Student: The target is a DUF5082 domain-containing protein from Bacillota.

Target sequence: MSKSELIAQINKIHAIVNTSREKLKKLLAAKSKVDTIEIALKYIPENAESIKDSYDLYGAPYDVMATDEKQVITQANTDFKKVRETVSNELEQAIKQENTIISSNSYLLESLQKQLS

Starting minibinder: MPSFRSLLRDAVRHLDDGDYDHLEDAIEALERAAEDERSSSEARRFIREVVRILRELAEARDEVR

Here is the predicted structure of the unmutated complex.
């Protein structure tokens, strides 16, 4: 491989690694943020008796604060925790992919730089 | 008129499916409900917390793209 071909290939690999490092930084920040999202929804009215006659968001009678509210809140917490886990796993796999790209290309870069010298 | 329960269920489904156009519609409906004076202050606080969680999860998932 000629010196000019080596230099061109080295420059291409530098661009790949730099792009992956920037993407990795964003993925790591997103994973840290997702893993720290607090999911602890509670609905504790100040006066339980007044809530029995309350309406929902659009004027229908509000569901009974004891049983139906607890079911809605429990389901919401469960659903959000499931989505948080799914998103965290997707981020982890994307992070692994970027680390593999960086690692393999960094190894190749080192080899090519030795050839150039 | 959509109830809070149905709005929440739809929002979670859209987030899980990656349907962000319909997710934004659901979030806007929830935000309107949080500003409705007919809702108690406790209900408004609860709805705002739901919206916060939805937006944080959606933002994080968008980074995977």
């Amino acid at each position: 491989m000629s010196k000019s071909e080596l230099i061109a290939q080295i420059n291409k690999i530098h661009a790949i690694v730099n792009t992956s490092r920037e993407k990795l930084k964003k993925l790591l920040a997103a994973k840290s943020k997702v893993d720290t999202i607090e999911i602890a929804l509670k609905y504790i009215p100040e006066n339980a008796e007044s809530i029995k006659d309350s309406y929902d968001l659009y004027g229908a009678p509000y569901d009974v604060m004891a049983t139906d509210e607890k079911q809605v809140i429990t389901q919401a917490n469960t659903d959000f925790k499931k989505v948080r886990e799914t998103v965290s796993n997707e981020l982890e796999q994307a992070i692994k992919q970027e680390n593999t790209i960086i690692s393999s290309n960094s190894y190749l870069l080192e080899s090519l730089q030795k050839q150039l010298s | 008129m959509p109830s809070f329960r149905s709005l929440l269920r739809d929002a979670v489904r859209h987030l899980d499916d990656g349907d962000y156009d319909h997710l934004e519609d659901a979030i806007e409906a929830l935000e309107r409900a949080a500003e409705d004076e007919r809702s108690s202050s406790e209900a408004r606080r609860f709805i705002r917390e739901v919206v916060r969680i939805l937006r944080e999860l959606a933002e994080a998932r968008d980074e995977v793209r």

Tutor: Every structure and binding outcome here is predicted by computation, not measured.

Student: Evaluate the binder mutations E42Y/R61L: better, worse, or equivalent?

Tutor: Predicted to be worse, so the starting design remains the running best. Leu61 keeps Arg61's contact with target Val87 but cannot form its salt bridge to Glu90. Tyr42 trades target Tyr43 and Glu46, including a backbone hydrogen bond, for Ile44 and Tyr62. Either lost polar interaction could matter.

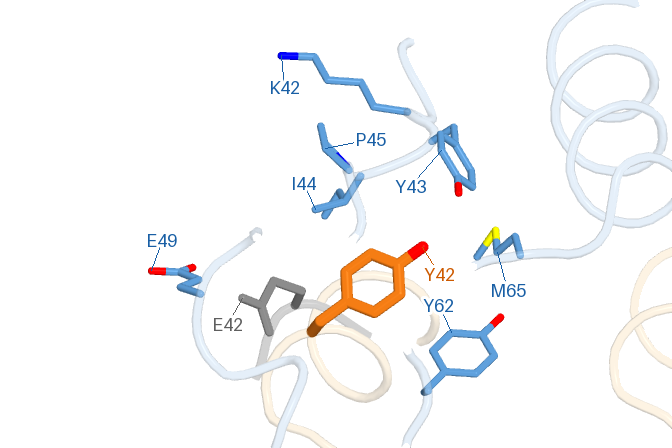
E42Y near target Tyr43, Ile44 and Tyr62, with the old side chain gray, the new one orange and target residues blue. Here and below, any dashes link polar atoms that lie close in one sampled model; a bond that most other predictions lack is treated as absent in the text.

Student: Determine whether V50A/V64A retains, exceeds, or falls short of the running best's binding.

Tutor: It is predicted to exceed it, and becomes the running best. Both alanines, in the binder's third helix, keep the valines' target partners: Leu41 and Phe80 for position 50, Glu90 and Leu91 for 64. Smaller side chains may let the helix settle more comfortably, though neither mutation is tested alone.

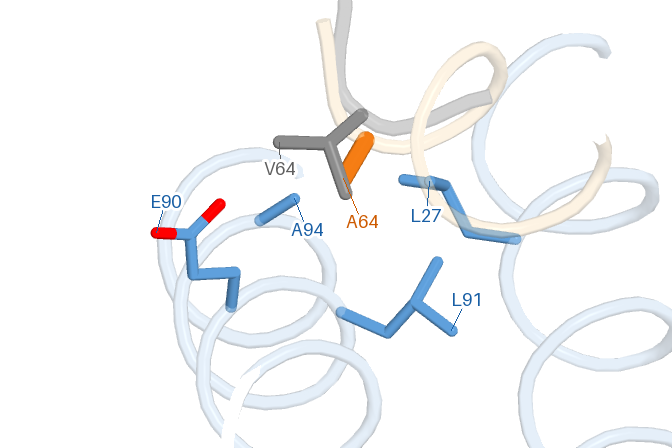
V64A beside target Glu90 and Leu91.

Student: What does E49P/E63A do to the strength of the complex?

Tutor: It weakens the modelled complex. Binder Glu49 rests against target Leu41, and Glu63 against target Ala30; their replacements only graze these partners. Proline also lacks the backbone hydrogen that a helix uses for bonding, so it may disturb the third helix.

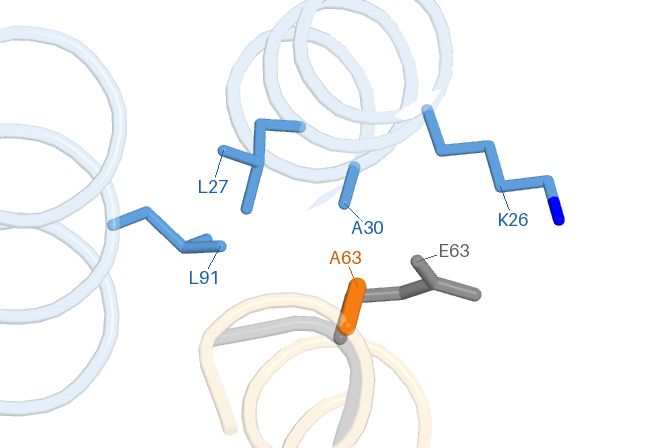
E63A near target Leu27, Ala30 and Leu91.

Student: If the binder carried E42D/E63Q, would its binding get stronger?

Tutor: No, predicted binding stays about the same, and the running best stands. Gln63 preserves the contact with target Ala30. Asp42 hydrogen-bonds to the backbone of target Glu46 but, like glutamate, puts a negative charge near that acidic residue.

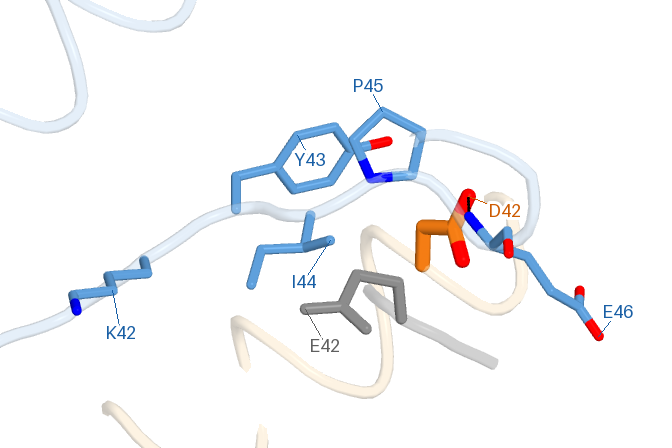
E42D beside target Tyr43, Pro45 and Glu46.

Student: Would I53N/A64P bind any differently from the running best?

Tutor: Yes, more weakly in the prediction. Binder Ile53 sits among the target's hydrophobic Ile37, Ile39, Leu41 and Phe80. Asparagine loses Leu41 and Phe80, which its new hydrogen bond to target Glu38's backbone may not repay. Pro64 switches from target Glu90 and Leu91 to Lys26, Leu27 and Ala30, possibly by distorting the helix end.

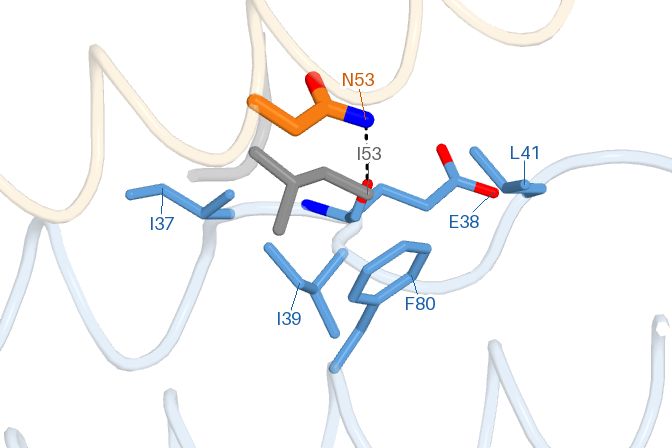
I53N among target Ile37, Glu38, Ile39, Leu41 and Phe80.

Student: Is R9F/S40A a better, worse, or equivalent candidate?

Tutor: Worse, by prediction. Binder Arg9 and Ser40 only brush target Val72 and Tyr43, respectively, and neither replacement finds a lasting partner. The cost may be indirect, since in the first helix Arg5 loses target Asp68, and Leu8 loses target Val72 and Ala76.

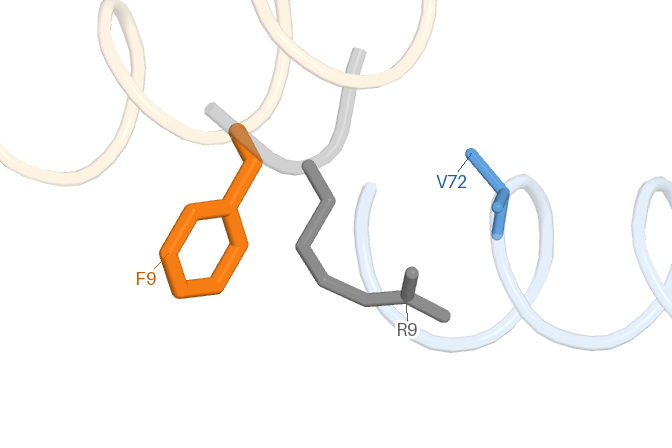
R9F near target Val72.

Student: Does E56D/R65H retain, exceed, or fall short of the running best's binding?

Tutor: It retains the predicted binding and is not carried forward. Either acid at binder position 56 just skims target Ile37. The terminal Arg65 has no stable partner, and histidine scarcely reaches target Lys23, so little changes at either site.

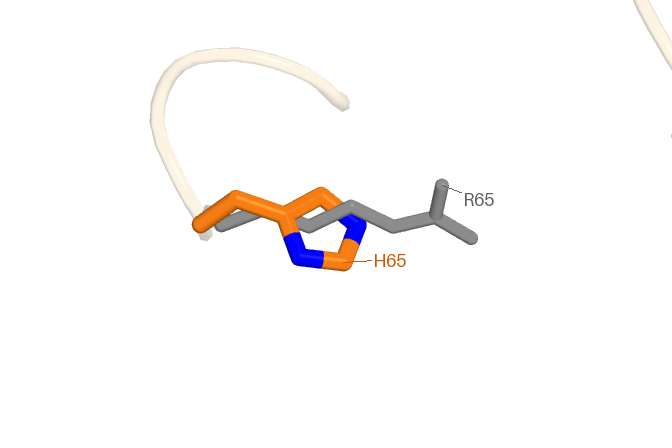
R65H, with no target residue close enough to draw.

Student: What does L8W/L15D do to the complex?

Tutor: It is expected to weaken it. Trp8 adds target Phe80 to leucine's contacts with Val72 and Ala76. Further along the first helix, however, Asp15 gives up Leu15's hold on target Phe80 and Val83. A charged group probably suits that hydrophobic surface poorly.

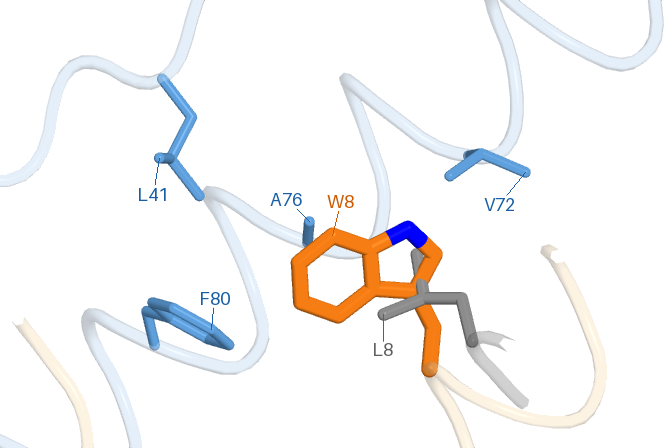
L8W near target Val72, Ala76 and Phe80, with the old binder laid onto the new pose.

Student: With A43F/A64N, would binding get stronger?

Tutor: No, it is predicted to weaken instead. Despite its size, binder Phe43 merely swaps a glancing contact with target Tyr43 for one with Ile44. Asn64 meets target Glu90 and Leu91 more loosely than alanine does. The binder's placement also shifts, making the cause hard to assign.

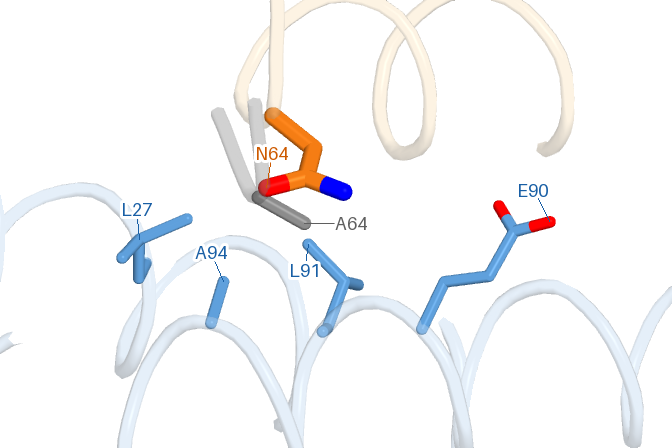
A64N near target Leu27, Glu90, Leu91 and Ala94.

Student: Would L23F/E63I make any difference to binding?

Tutor: Yes, predicted binding is stronger, and this candidate becomes the running best. Where Glu63 meets only target Ala30, Ile63 also lies against Lys26 and Leu27, a plausible gain in nonpolar contact. Phe23, in the binder's second helix, loses leucine's contact with target Val83. That points toward Ile63, although the pair leaves the credit uncertain.

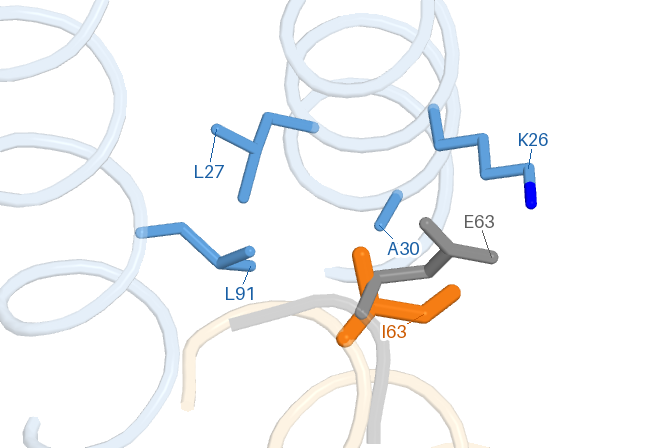
E63I beside target Lys26, Leu27 and Ala30.

Student: Evaluate E42S/L54A: better, worse, or equivalent?

Tutor: Equivalent in the prediction, so the running best is unchanged. Ser42 keeps target Tyr43 and adds hydrogen bonds to Glu46 and the Ile44 backbone. Ala54 still reaches target Phe80, as leucine does. Hydrogen bonds often gain little when they replace bonds to water, which may apply here.

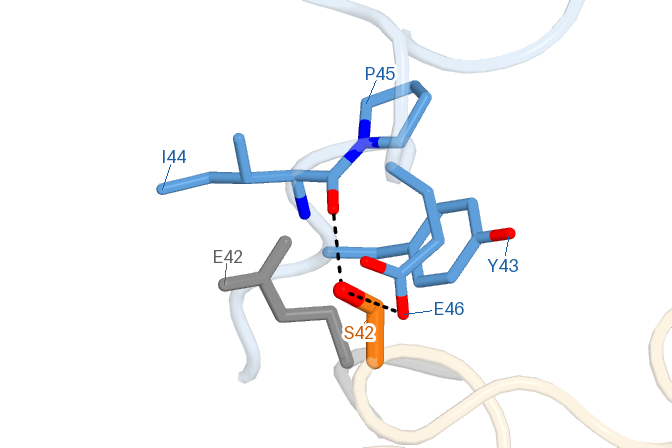
E42S beside target Tyr43, Ile44 and Glu46.

Student: Determine whether R45Y/L57W retains, exceeds, or falls short of the running best's binding.

Tutor: Its predicted binding falls far short. Trp57 keeps leucine's target partners Ile37, Val83 and Arg84 and adds Val34, Ile39 and Phe80. Yet binder Glu49 and Ala50 lose target Leu41, and Ile63 loses target Ala30, suggesting that the bulky ring props the helix away. Tyr45 also drops arginine's faint contact with target Lys42.

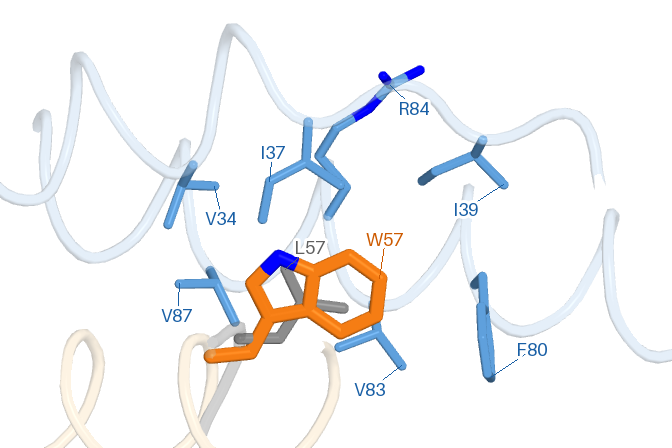
L57W among target Val34, Ile37, Phe80, Val83 and Arg84.

Student: What does R45K/A64K do to the strength of the complex?

Tutor: It lowers the computed strength. Lys64 forms a salt bridge with target Glu90 but gives up alanine's contact with Leu91. Binder position 45 stays marginal, brushing target Ile44 instead of Lys42. A close fit at 64 may be worth more than a charge pair.

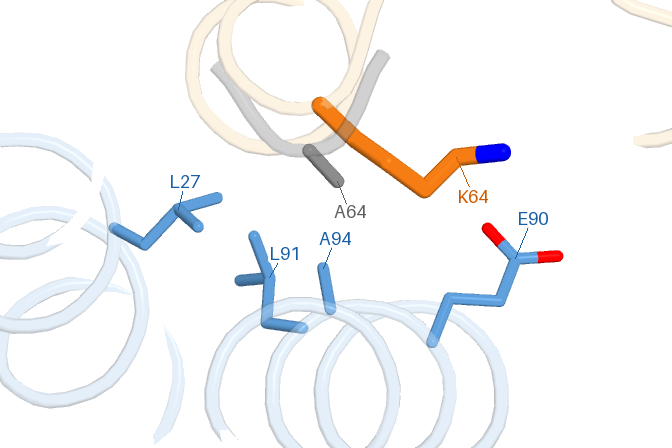
A64K beside target Glu90 and Leu91.

Student: If the binder carried L8F/I63S, would it bind more strongly?

Tutor: No, it is predicted to bind far more weakly. Small, polar Ser63 loses target Lys26 and hardly reaches Leu27 and Ala30, giving up isoleucine's nonpolar contact. Phe8 engages target Ala76 and Phe80 more firmly than leucine, but binder Val12 loses target Asp79 and Phe80. Both mutations may contribute.

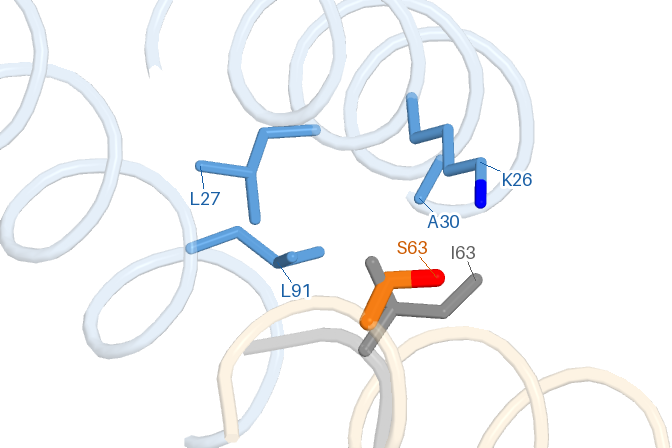
I63S near target Lys26, Leu27 and Ala30.

Student: Would M1S/R61S bind any differently from the running best?

Tutor: Yes, more weakly, as modelled. Ser61 stays against target Val87, but the salt bridge to Glu90 becomes a hydrogen bond. Ser1, unlike the unengaged methionine, bonds through its backbone to target Glu69. As with R61L, losing arginine is a plausible cost.

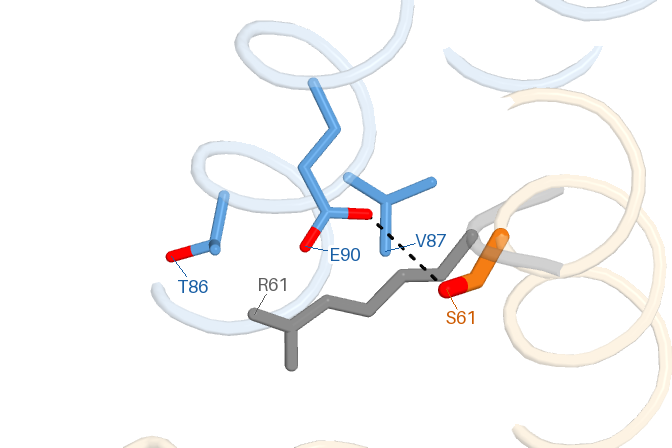
R61S beside target Val87 and Glu90.

Student: Is L8Y/E42H better, worse, or equivalent?

Tutor: The prediction is worse. Tyr8 firms up leucine's light contacts with target Val72 and Ala76 and hydrogen-bonds to Asp79, while binder Val12 again loses target Asp79 and Phe80. His42 leaves target Tyr43 for Ile44, Pro45 and Glu46. The new contacts apparently fail to repay those displaced.

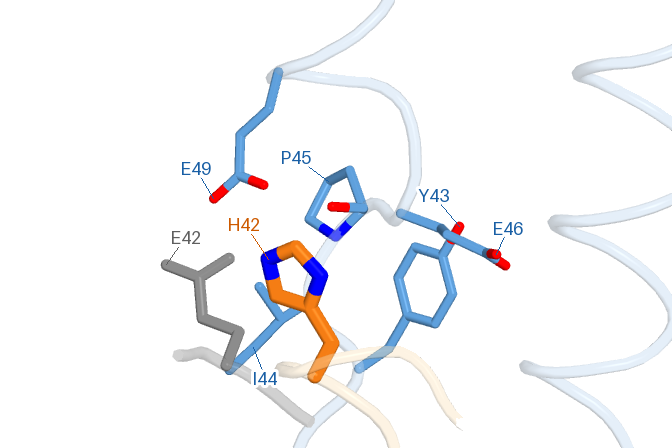
E42H near target Tyr43, Ile44, Pro45 and Glu46.

Student: Does A60L/R65Q retain, exceed, or fall short of the running best's binding?

Tutor: It exceeds it in the prediction and is carried forward. Binder Ala60 only skims the target, whereas Leu60 settles against target Ala30, Lys33 and Val34, probably filling spare space with nonpolar surface. Gln65 remains peripheral, near target Lys23 and Glu90, so leucine is the likelier contributor, though it is not tested alone.

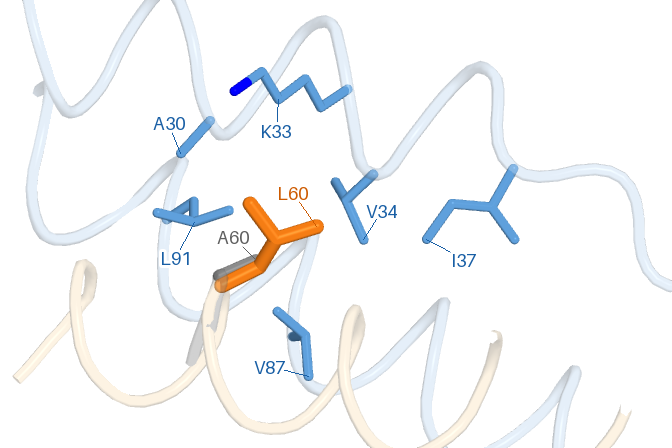
A60L beside target Ala30, Lys33 and Val34.

Student: Which design is best overall?

Tutor: The one carrying L23F/V50A/A60L/E63I/V64A/R65Q, which is predicted to bind far better than the start.

Its sequence: MPSFRSLLRDAVRHLDDGDYDHFEDAIEALERAAEDERSSSEARRFIREAVRILRELAELRDIAQ

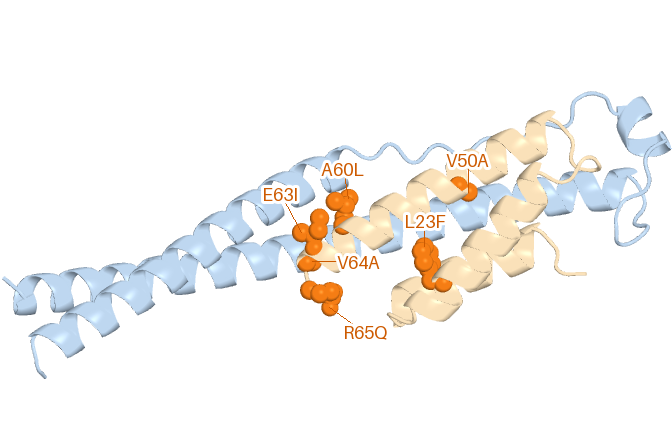
The final complex, with the target pale blue, the binder pale orange and side chains that differ from the start as orange spheres.

Student: What does this target want from a binder?

Tutor: The predictions favor a largely nonpolar face along the binder's third helix. Phe46, Ala50, Ile53 and Leu54 cover the patch around target Leu41 and Phe80, while Leu57 meets target Ile37, Val83 and Arg84. From the first helix, Val12 and Leu15 add contacts with target Asp79, Phe80 and Val83.

Near the binder's end, they favor medium-sized hydrophobic residues at 60 and 63, facing target Ala30 and its neighbors, a small alanine at 64, and arginine at 61 opposite target Glu90. At the other end of the interface, binder Arg5 pairs with target Asp68, and binder position 42 tolerates glutamate, aspartate or serine beside target Tyr43.

They disfavor binders with prolines in the third helix, aromatic rings at 8, 42 or 57, or polar replacements for Leu15, Ile53, Ile63 or Ala64. Because the mutations all come in pairs, each preference is an inference.